The target is a nuclear transport factor 2 family protein from Rhizobium leguminosarum, or possibly one domain of it. The site of interest spans a short helix and neighbouring strands and loops, with a mixture of aromatic, aliphatic and charged side chains.

Target sequence: MQSSAAAILERWSEAERRGSALDLLEVLADQFVGVGPVGFVLSRETWVARFADGWAYESLVLDDVTFRGAGDWRIGVGTVSQEGVFQGRRTEGRFRATFVLDIGHGKVVAIQFTPIAEPPKTVKT

The starting design is a helical minibinder of 74 residues.

Starting sequence: MTYVEKIEKLLEEVKELLKEARDKYGIEGEITYAAAKRVFEENKDKDNKELFRSQISLLEDMKEYLEKSIAAQN

Predicted structure:
Amino acid sequence: MQSSAAAILERWSEAERRGSALDLLEVLADQFVGVGPVGFVLSRETWVARFADGWAYESLVLDDVTFRGAGDWRIGVGTVSQEGVFQGRRTEGRFRATFVLDIGHGKVVAIQFTPIAEPPKTVKT
Amino acid sequence: MTYVEKIEKLLEEVKELLKEARDKYGIEGEITYAAAKRVFEENKDKDNKELFRSQISLLEDMKEYLEKSIAAQN
């Protein structure tokens, strides 16, 4: 059961690392919704389109993923660490990620990223 | 105003706001904007009201976020 959910997430993470629209369309459910770290709600089409205009991962790492749920559904929760380039500009991020998985059909149904809070820096005096 | 016209207006407004924003997720906003623009351009001649509503909702959220971010800078 857990290996099936983990296999779906591995397919998703490989599709993201490769920037492969085709592989993403195969692993994302038709009704997929993604919520980015700012809180923007992206359709399946918009999520997949991120790669067409220059977003490319340099790394994407999932750590400490746990699964819960029963039957054909699982919720995965883990830490996503990523580095990437958009139109020549580098960025990085570390997020708590929640995944809604339909293991009966082998699909990712929803993703939400939440930035992992960092302490405020000391403000200037 | 049609859905297409609304999205065209929102795309221009968000584009301008992105030039002014200095928030910590600015590049995430640019990635999302570019993706939204491409999806719209590839689908604007199709009859897909559900997609257009999702595009409007996304762009309105981006506009509100960026307006608040810019206001907080002042």

All structures and outcomes here are computed predictions, and real binding may differ. Each mutant carries substitutions in the binder and is compared with the running best, initially the starting design.

## Mutant 1: positions 38 and 58

Consider p.Arg38Asn with p.Leu58Ile, a pair predicted to worsen binding greatly. In the starting design, Arg38 on the binder's second helix lies against target Ala52 and forms a salt bridge with Asp53, while Leu58 on the third helix rests on target Phe40. Asparagine is shorter and uncharged, and isoleucine branches closer to the backbone. Either could matter, but the mutant has no reliable placement from which to read new contacts.

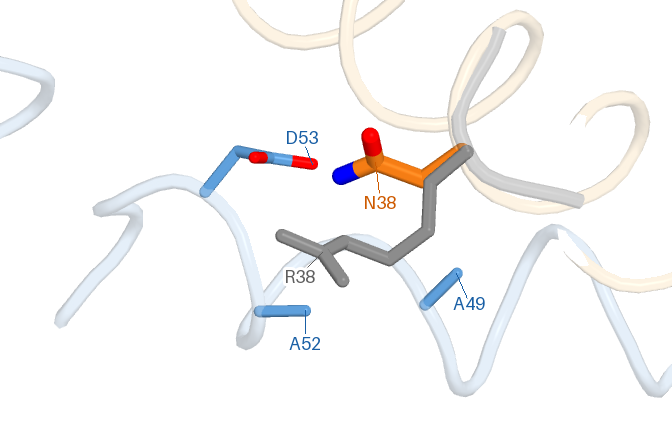
p.Arg38Asn, overlaid on the earlier design's pose near target Ala49, Ala52 and Asp53, with the old side chain gray, the new one orange and target residues blue. Dashes in these pictures mark polar contacts in a single prediction; the description keeps to bonds found in a majority of the models.

## Mutant 2: positions 38 and 55

The pair p.Arg38His and p.Gln55Leu is predicted to be affinity-enhancing. His38 keeps the contact with target Ala52 but gives up the salt bridge to Asp53, which binder Ala34 also stops touching. On the third helix, Gln55's hydrogen bond to target Thr46 gives way to a glancing leucine contact. These losses do not explain the gain, and neither substitution can be credited alone. Both enter the running best.

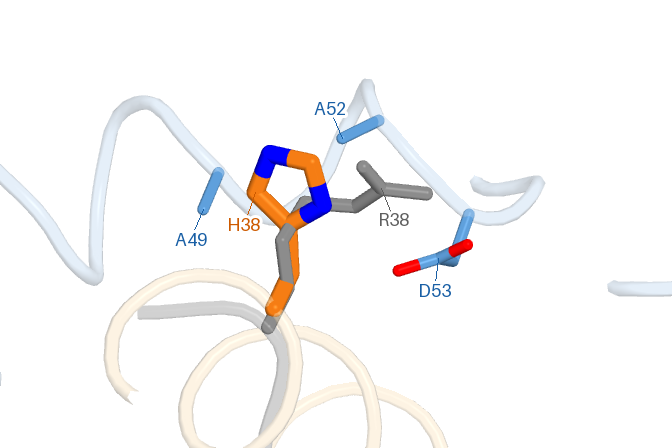
p.Arg38His beside target Ala49, Ala52 and Asp53.

## Mutant 3: positions 6 and 54

The computed affinity with p.Lys6Glu and p.Ser54Asn trails that of the running best. Position 6, on the first helix, has no lasting target contact with either charge. Ser54, on the third helix, grazes target Ser43, whereas Asn54 makes no consistent contact. Binder Ala34 regains target Asp53. Such small shifts give no clear reason for the decline.

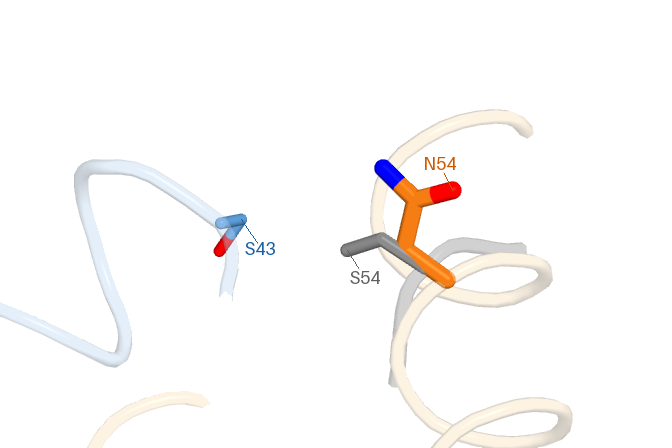
p.Ser54Asn near target Ser43.

## Mutant 4: position 54

With p.Ser54Asn alone, the binder is predicted to be looser than the running best. This time asparagine brushes target Ser43 much as serine does, so the contacts leave the cause open. The substitution is nevertheless sufficient for a decline without any change at position 6, and Ser54 stays.

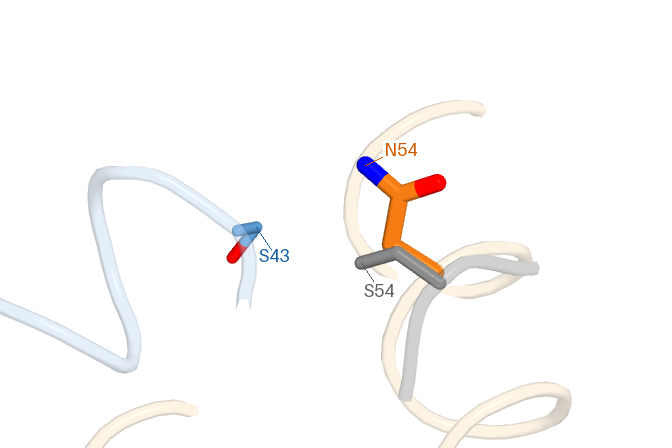
p.Ser54Asn on its own, near target Ser43.

## Mutant 5: positions 35 and 38

In the mutant carrying p.Ala35Leu and p.His38Ala, the binder's modelled hold on the target is far weaker. Ala35, on the second helix, normally nestles against target Thr46, Ala49 and Arg50, and His38 covers target Ala52. No trustworthy arrangement emerges for the mutant. Leucine may be too bulky where the helices meet, and alanine may leave Ala52 uncovered, but the two effects cannot be separated.

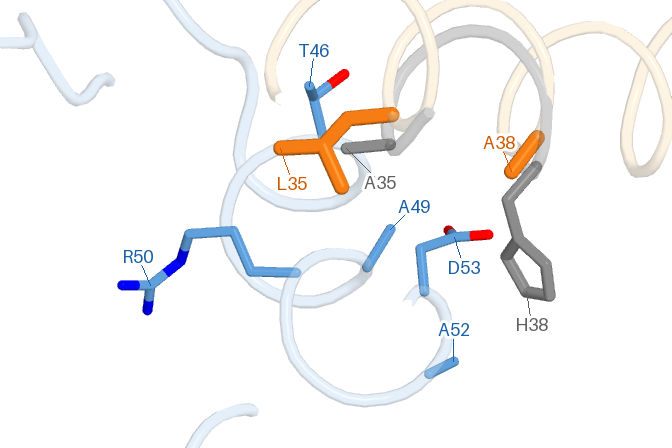
p.Ala35Leu and p.His38Ala with target Thr46, Ala49, Arg50, Ala52 and Asp53.

## Mutant 6: position 27

The sequence containing p.Ile27Gln is expected to bind more loosely. Ile27, at the start of the second helix, sits against target Phe86 and Thr91. Glutamine retains both contacts and adds a hydrogen bond to the backbone of target Arg89. A branched hydrocarbon probably suits the aromatic ring better, and the new bond may not repay the cost of taking an amide out of water.

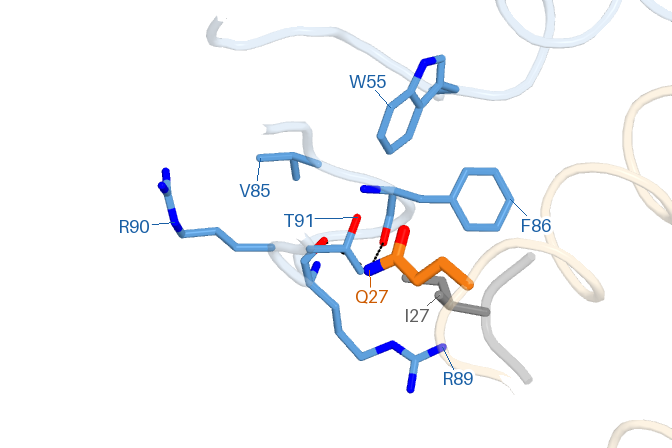
p.Ile27Gln with target Phe86, Arg89, Thr91 and their neighbours.

## Mutant 7: positions 58 and 62

Consider p.Leu58Thr with p.Met62Trp, which together are predicted to worsen binding severely. On the third helix, Leu58 covers target Phe40 and Leu42, but the smaller, polar threonine only skims Val41 and Ser43. Trp62 keeps methionine's contact with target Phe40, reaches Leu42 and hydrogen-bonds to the Val41 backbone.

Elsewhere, binder Leu18 gains target Phe40, and binder Tyr65 gains Gly39 and a hydrogen bond to the Val38 backbone. However, binder Tyr25, Ile27 and Glu28 lose target Val38, Phe86 and Pro37, respectively. This suggests that the binder shifts, gaining on one side at the expense of the other.

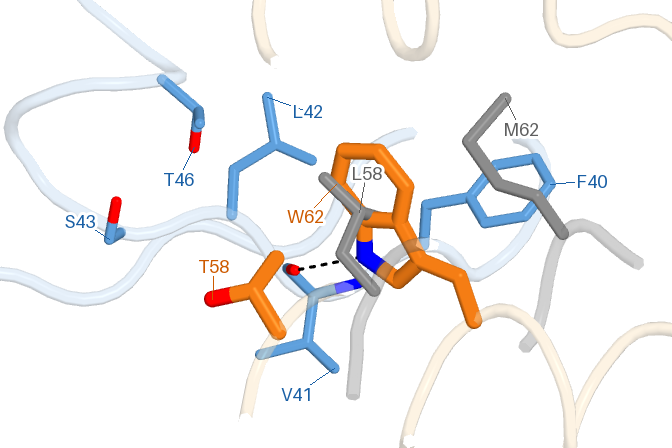
p.Met62Trp and p.Leu58Thr with target Phe40, Val41, Leu42, Ser43 and Thr46.

## Mutant 8: positions 21 and 32

The pair p.Ala21Ser and p.Thr32Ile is modelled as affinity-enhancing. Loop position 21 has no sustained target contact before or after. On the second helix, Thr32 touches target Phe40, while Ile32 reaches both Phe40 and Leu42. Binder Asp61 also comes to rest on Phe40. Replacing a hydroxyl with hydrocarbon on this nonpolar patch is a plausible explanation, although it is not tested alone. Both substitutions are carried forward.

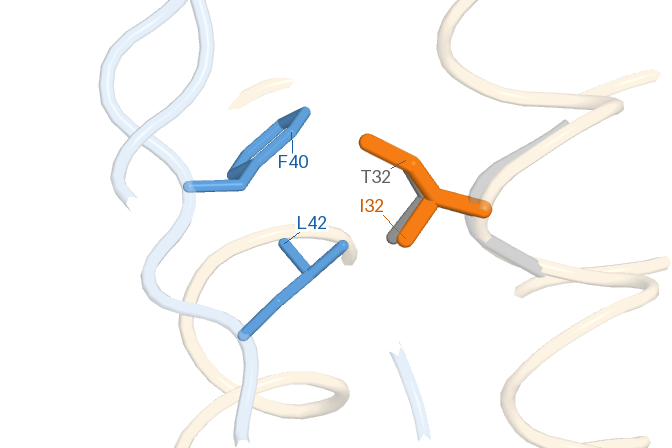
p.Thr32Ile beside target Phe40 and Leu42.

## Mutant 9: positions 34 and 39

The predicted affinity with p.Ala34Asn and p.Val39Thr roughly equals that of the running best. Both lie on the second helix. Ala34's contact with target Asp53 gives way to light asparagine contacts with Asp53, Phe86 and Gln87. Thr39 keeps valine's contact with target Glu45 and replaces packing against Thr46 with a hydrogen bond, while binder His38 gains target Ala49. This polar edge seems to accept polar side chains without rewarding them, and neither is kept.

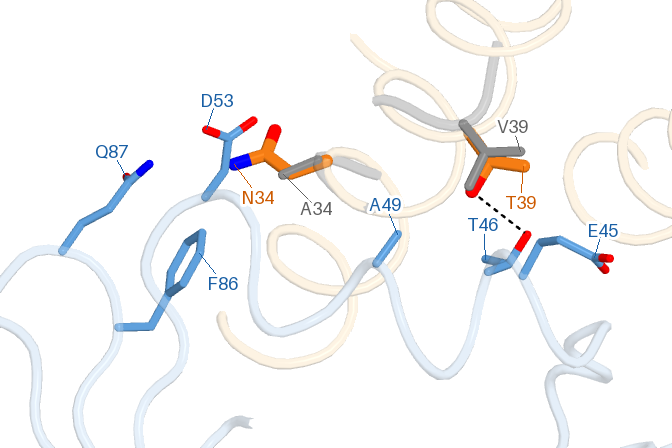
p.Val39Thr and p.Ala34Asn with target Glu45, Thr46, Ala49, Asp53, Phe86 and Gln87.

## Mutant 10: position 65

With p.Tyr65Arg, computed binding is about on par with the running best. Tyr65, on the third helix, lies against target Val38 and Phe40. Arginine still meets Phe40 and hydrogen-bonds to the Val38 backbone. Binder Ile32 and His38 also gain target Arg50 and Ala49, respectively. Arginine's long side chain may stand in for the ring, but Tyr65 is retained.

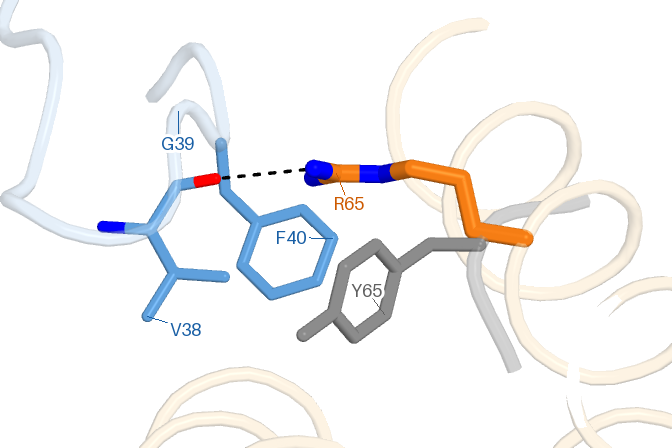
p.Tyr65Arg with target Val38, Gly39 and Phe40.

## Mutant 11: position 25

In the p.Tyr25Glu mutant, the binder's predicted hold is essentially unchanged. Tyr25, in the loop before the second helix, touches target Val38, whereas glutamate finds no regular partner. That contact therefore seems to contribute little. The running best keeps tyrosine.

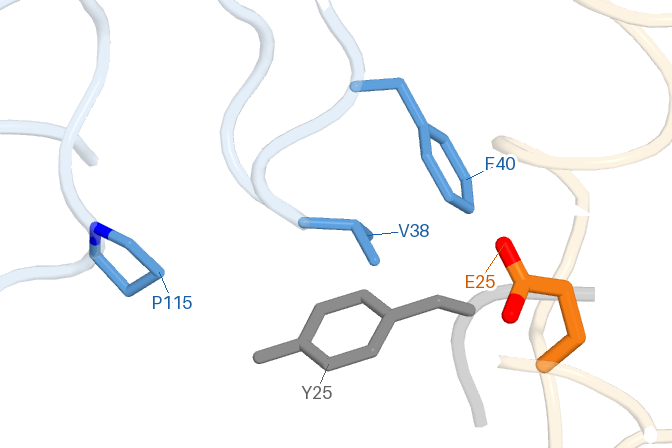
p.Tyr25Glu near target Val38, Phe40 and Pro115.

## Mutant 12: positions 32 and 35

The sequence containing p.Ile32Met and p.Ala35Val is expected to bind much more loosely. Met32 meets target Phe40 and Leu42, as isoleucine does. Val35 adds target Thr46 to alanine's current contacts with Ala49 and Arg50, and binder His38 gains target Asp53. Yet binder Glu30 loses target Phe86, and binder Ile31 loses target Arg50. Valine may wedge the helices apart, though methionine could share responsibility.

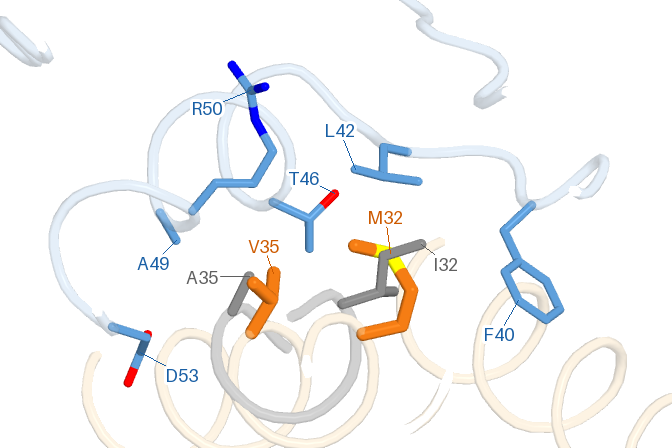
p.Ala35Val and p.Ile32Met with target Phe40, Leu42, Thr46, Ala49, Arg50 and Asp53.

## Mutant 13: position 38

Consider p.His38Leu, which the prediction says worsens binding. Histidine lies against target Ala52, while leucine makes only marginal contact with Ala49 and Ala52. A flat, polar group may fit better than a branched hydrocarbon beside the charged target Asp53. His38 stays.

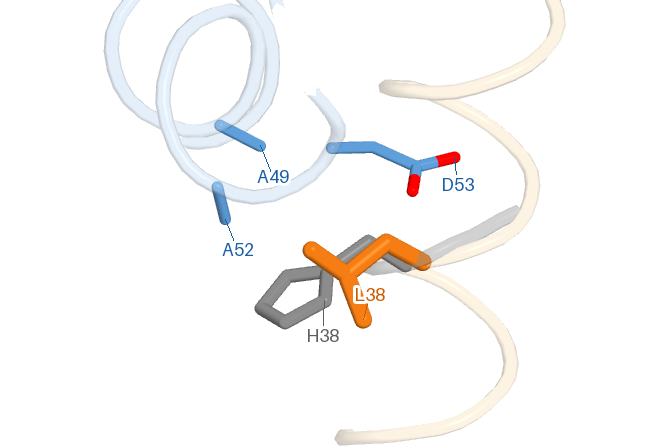
p.His38Leu beside target Ala49, Ala52 and Asp53.

## Mutant 14: positions 28 and 32

The pair p.Glu28Leu and p.Ile32Leu is computed to be roughly affinity-neutral. Leu28, early in the second helix, preserves glutamate's contacts with target Pro37 and Val38. Leu32 preserves isoleucine's contacts with target Phe40 and Leu42. Unless opposing effects cancel, position 28 needs no charge and position 32 accepts either branching pattern. Neither substitution is adopted.

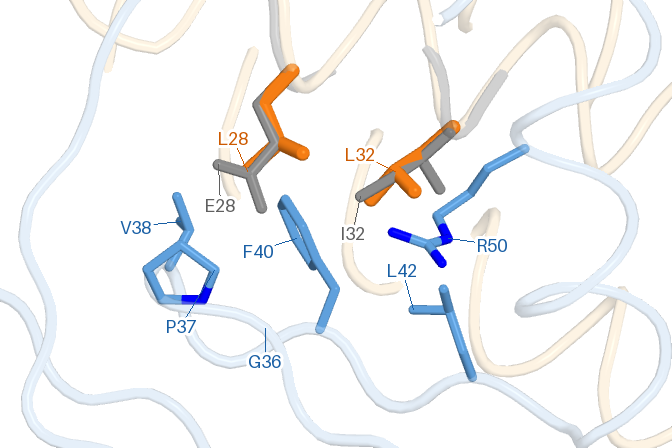
p.Glu28Leu and p.Ile32Leu with target Pro37, Val38, Phe40, Leu42 and their neighbours.

## Mutant 15: position 29

The predicted affinity with p.Gly29Ile exceeds that of the running best. Gly29, on the second helix, has no side chain and no persistent target contact. Isoleucine reaches target Phe40, although binder Glu28 loses target Val38. The gain probably comes from covering more of the aromatic ring, and replacing a flexible glycine may also steady the helix. Ile29 joins the running best.

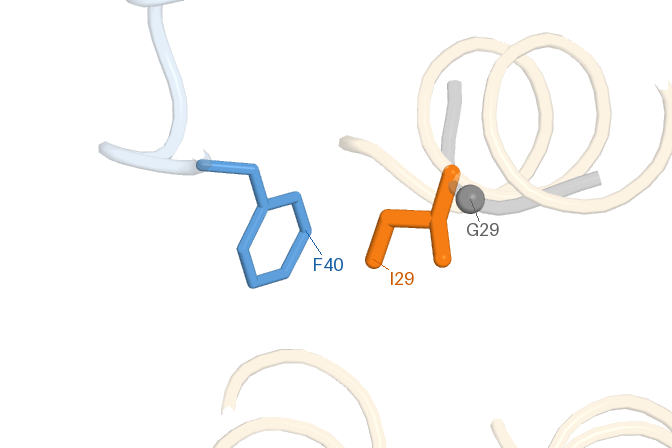
p.Gly29Ile beside target Phe40.

## Mutant 16: positions 30 and 35

With p.Glu30Asp and p.Ala35Gly, the binder is predicted to be far looser than the running best. On the second helix, Asp30 retains glutamate's contact with target Phe86 and its salt bridge with Arg89. Gly35 merely grazes target Ala49, where alanine fits against Thr46, Ala49 and Arg50. The missing methyl group is the more visible loss, but both substitutions also tend to weaken a helix.

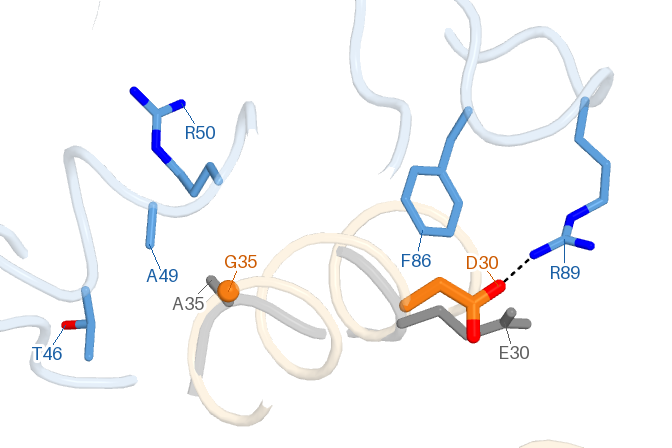
p.Glu30Asp and p.Ala35Gly with target Thr46, Ala49, Arg50, Phe86 and Arg89.

## Mutant 17: position 25

In the p.Tyr25Phe mutant, the binder's modelled hold is about the same. Phenylalanine keeps tyrosine's contact with target Val38 and adds Pro115, while binder Ile32 gains target Arg50. As with glutamate, altered contacts at this loop position seem to matter little. Tyr25 remains.

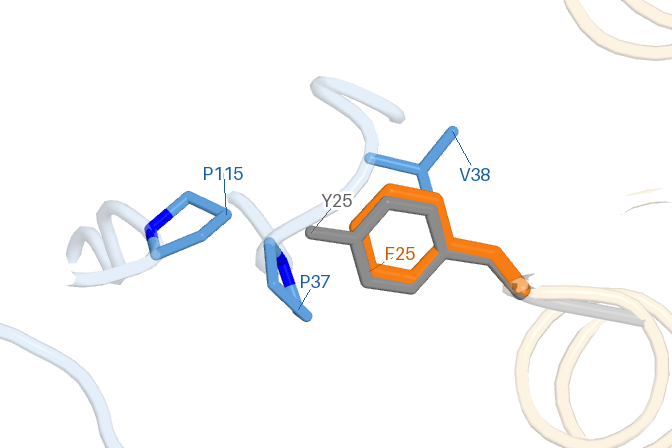
p.Tyr25Phe with target Pro37, Val38 and Pro115.

## Mutant 18: position 38

The sequence containing p.His38Arg is expected to bind about as tightly as the running best. Arginine keeps histidine's contact with target Ala52 and restores the salt bridge to Asp53, which binder Ala34 touches again. The bridge brings no evident benefit, perhaps because water competes for both charges. This hints that Leu55 drives the gain in mutant 2, although the background has since changed. His38 stays.

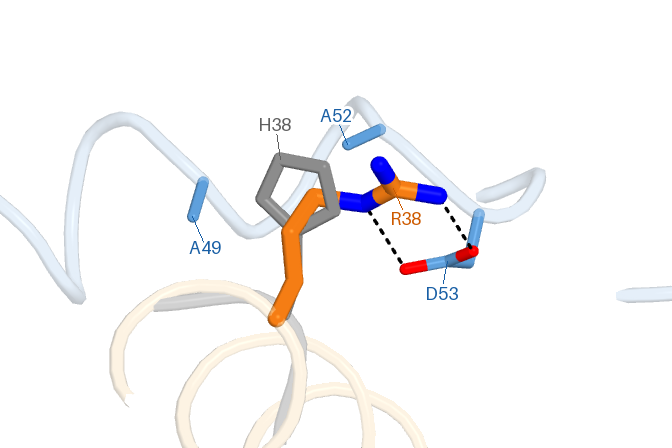
p.His38Arg beside target Ala49, Ala52 and Asp53.

## The resulting design

The overall best is mutant 15, carrying p.Ala21Ser, p.Gly29Ile, p.Thr32Ile, p.Arg38His and p.Gln55Leu. It is predicted to bind far better than the starting design, with a confidently modelled interface.

Final sequence: MTYVEKIEKLLEEVKELLKESRDKYGIEIEIIYAAAKHVFEENKDKDNKELFRSLISLLEDMKEYLEKSIAAQN

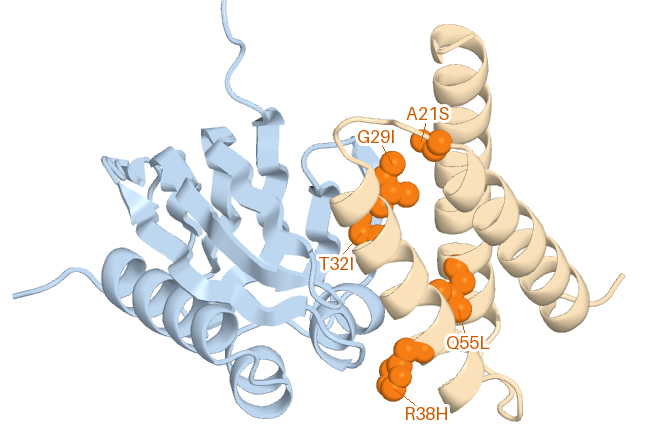
The whole final complex, with the target pale blue, the binder pale orange and side chains that differ from the start as orange spheres.

## What this target wants

The predictions favor nonpolar cover for target Phe40. Binder Ile29, Ile32, Leu58, Met62 and Tyr65 surround it, along with Asp61, and Ile32 extends to target Leu42. Position 29 gives the clearest single gain. Position 32 appears to accept isoleucine or leucine, and position 65 tyrosine or arginine.

At target Phe86, the models favor hydrophobic Ile27 over glutamine. Binder Ile31 spans target Arg50, Trp55 and Phe86, and binder Glu30 pairs with target Arg89, although neither role is tested in isolation.

Against the target helix, the predictions favor alanine at binder position 35 and histidine or arginine over leucine at 38. Binder Val39 and Leu51 complete this edge at target Glu45. Binder positions 25, 28, 34 and 39 appear more permissive.

The results argue against asparagine at binder position 54 and urge caution with Ala35 and Leu58. Every mutant altering either of those two fares far worse, though always with a second substitution present. Added hydrogen bonds and salt bridges bring no clear gain here, and the predictions instead favor close nonpolar packing that preserves the fit across the whole site.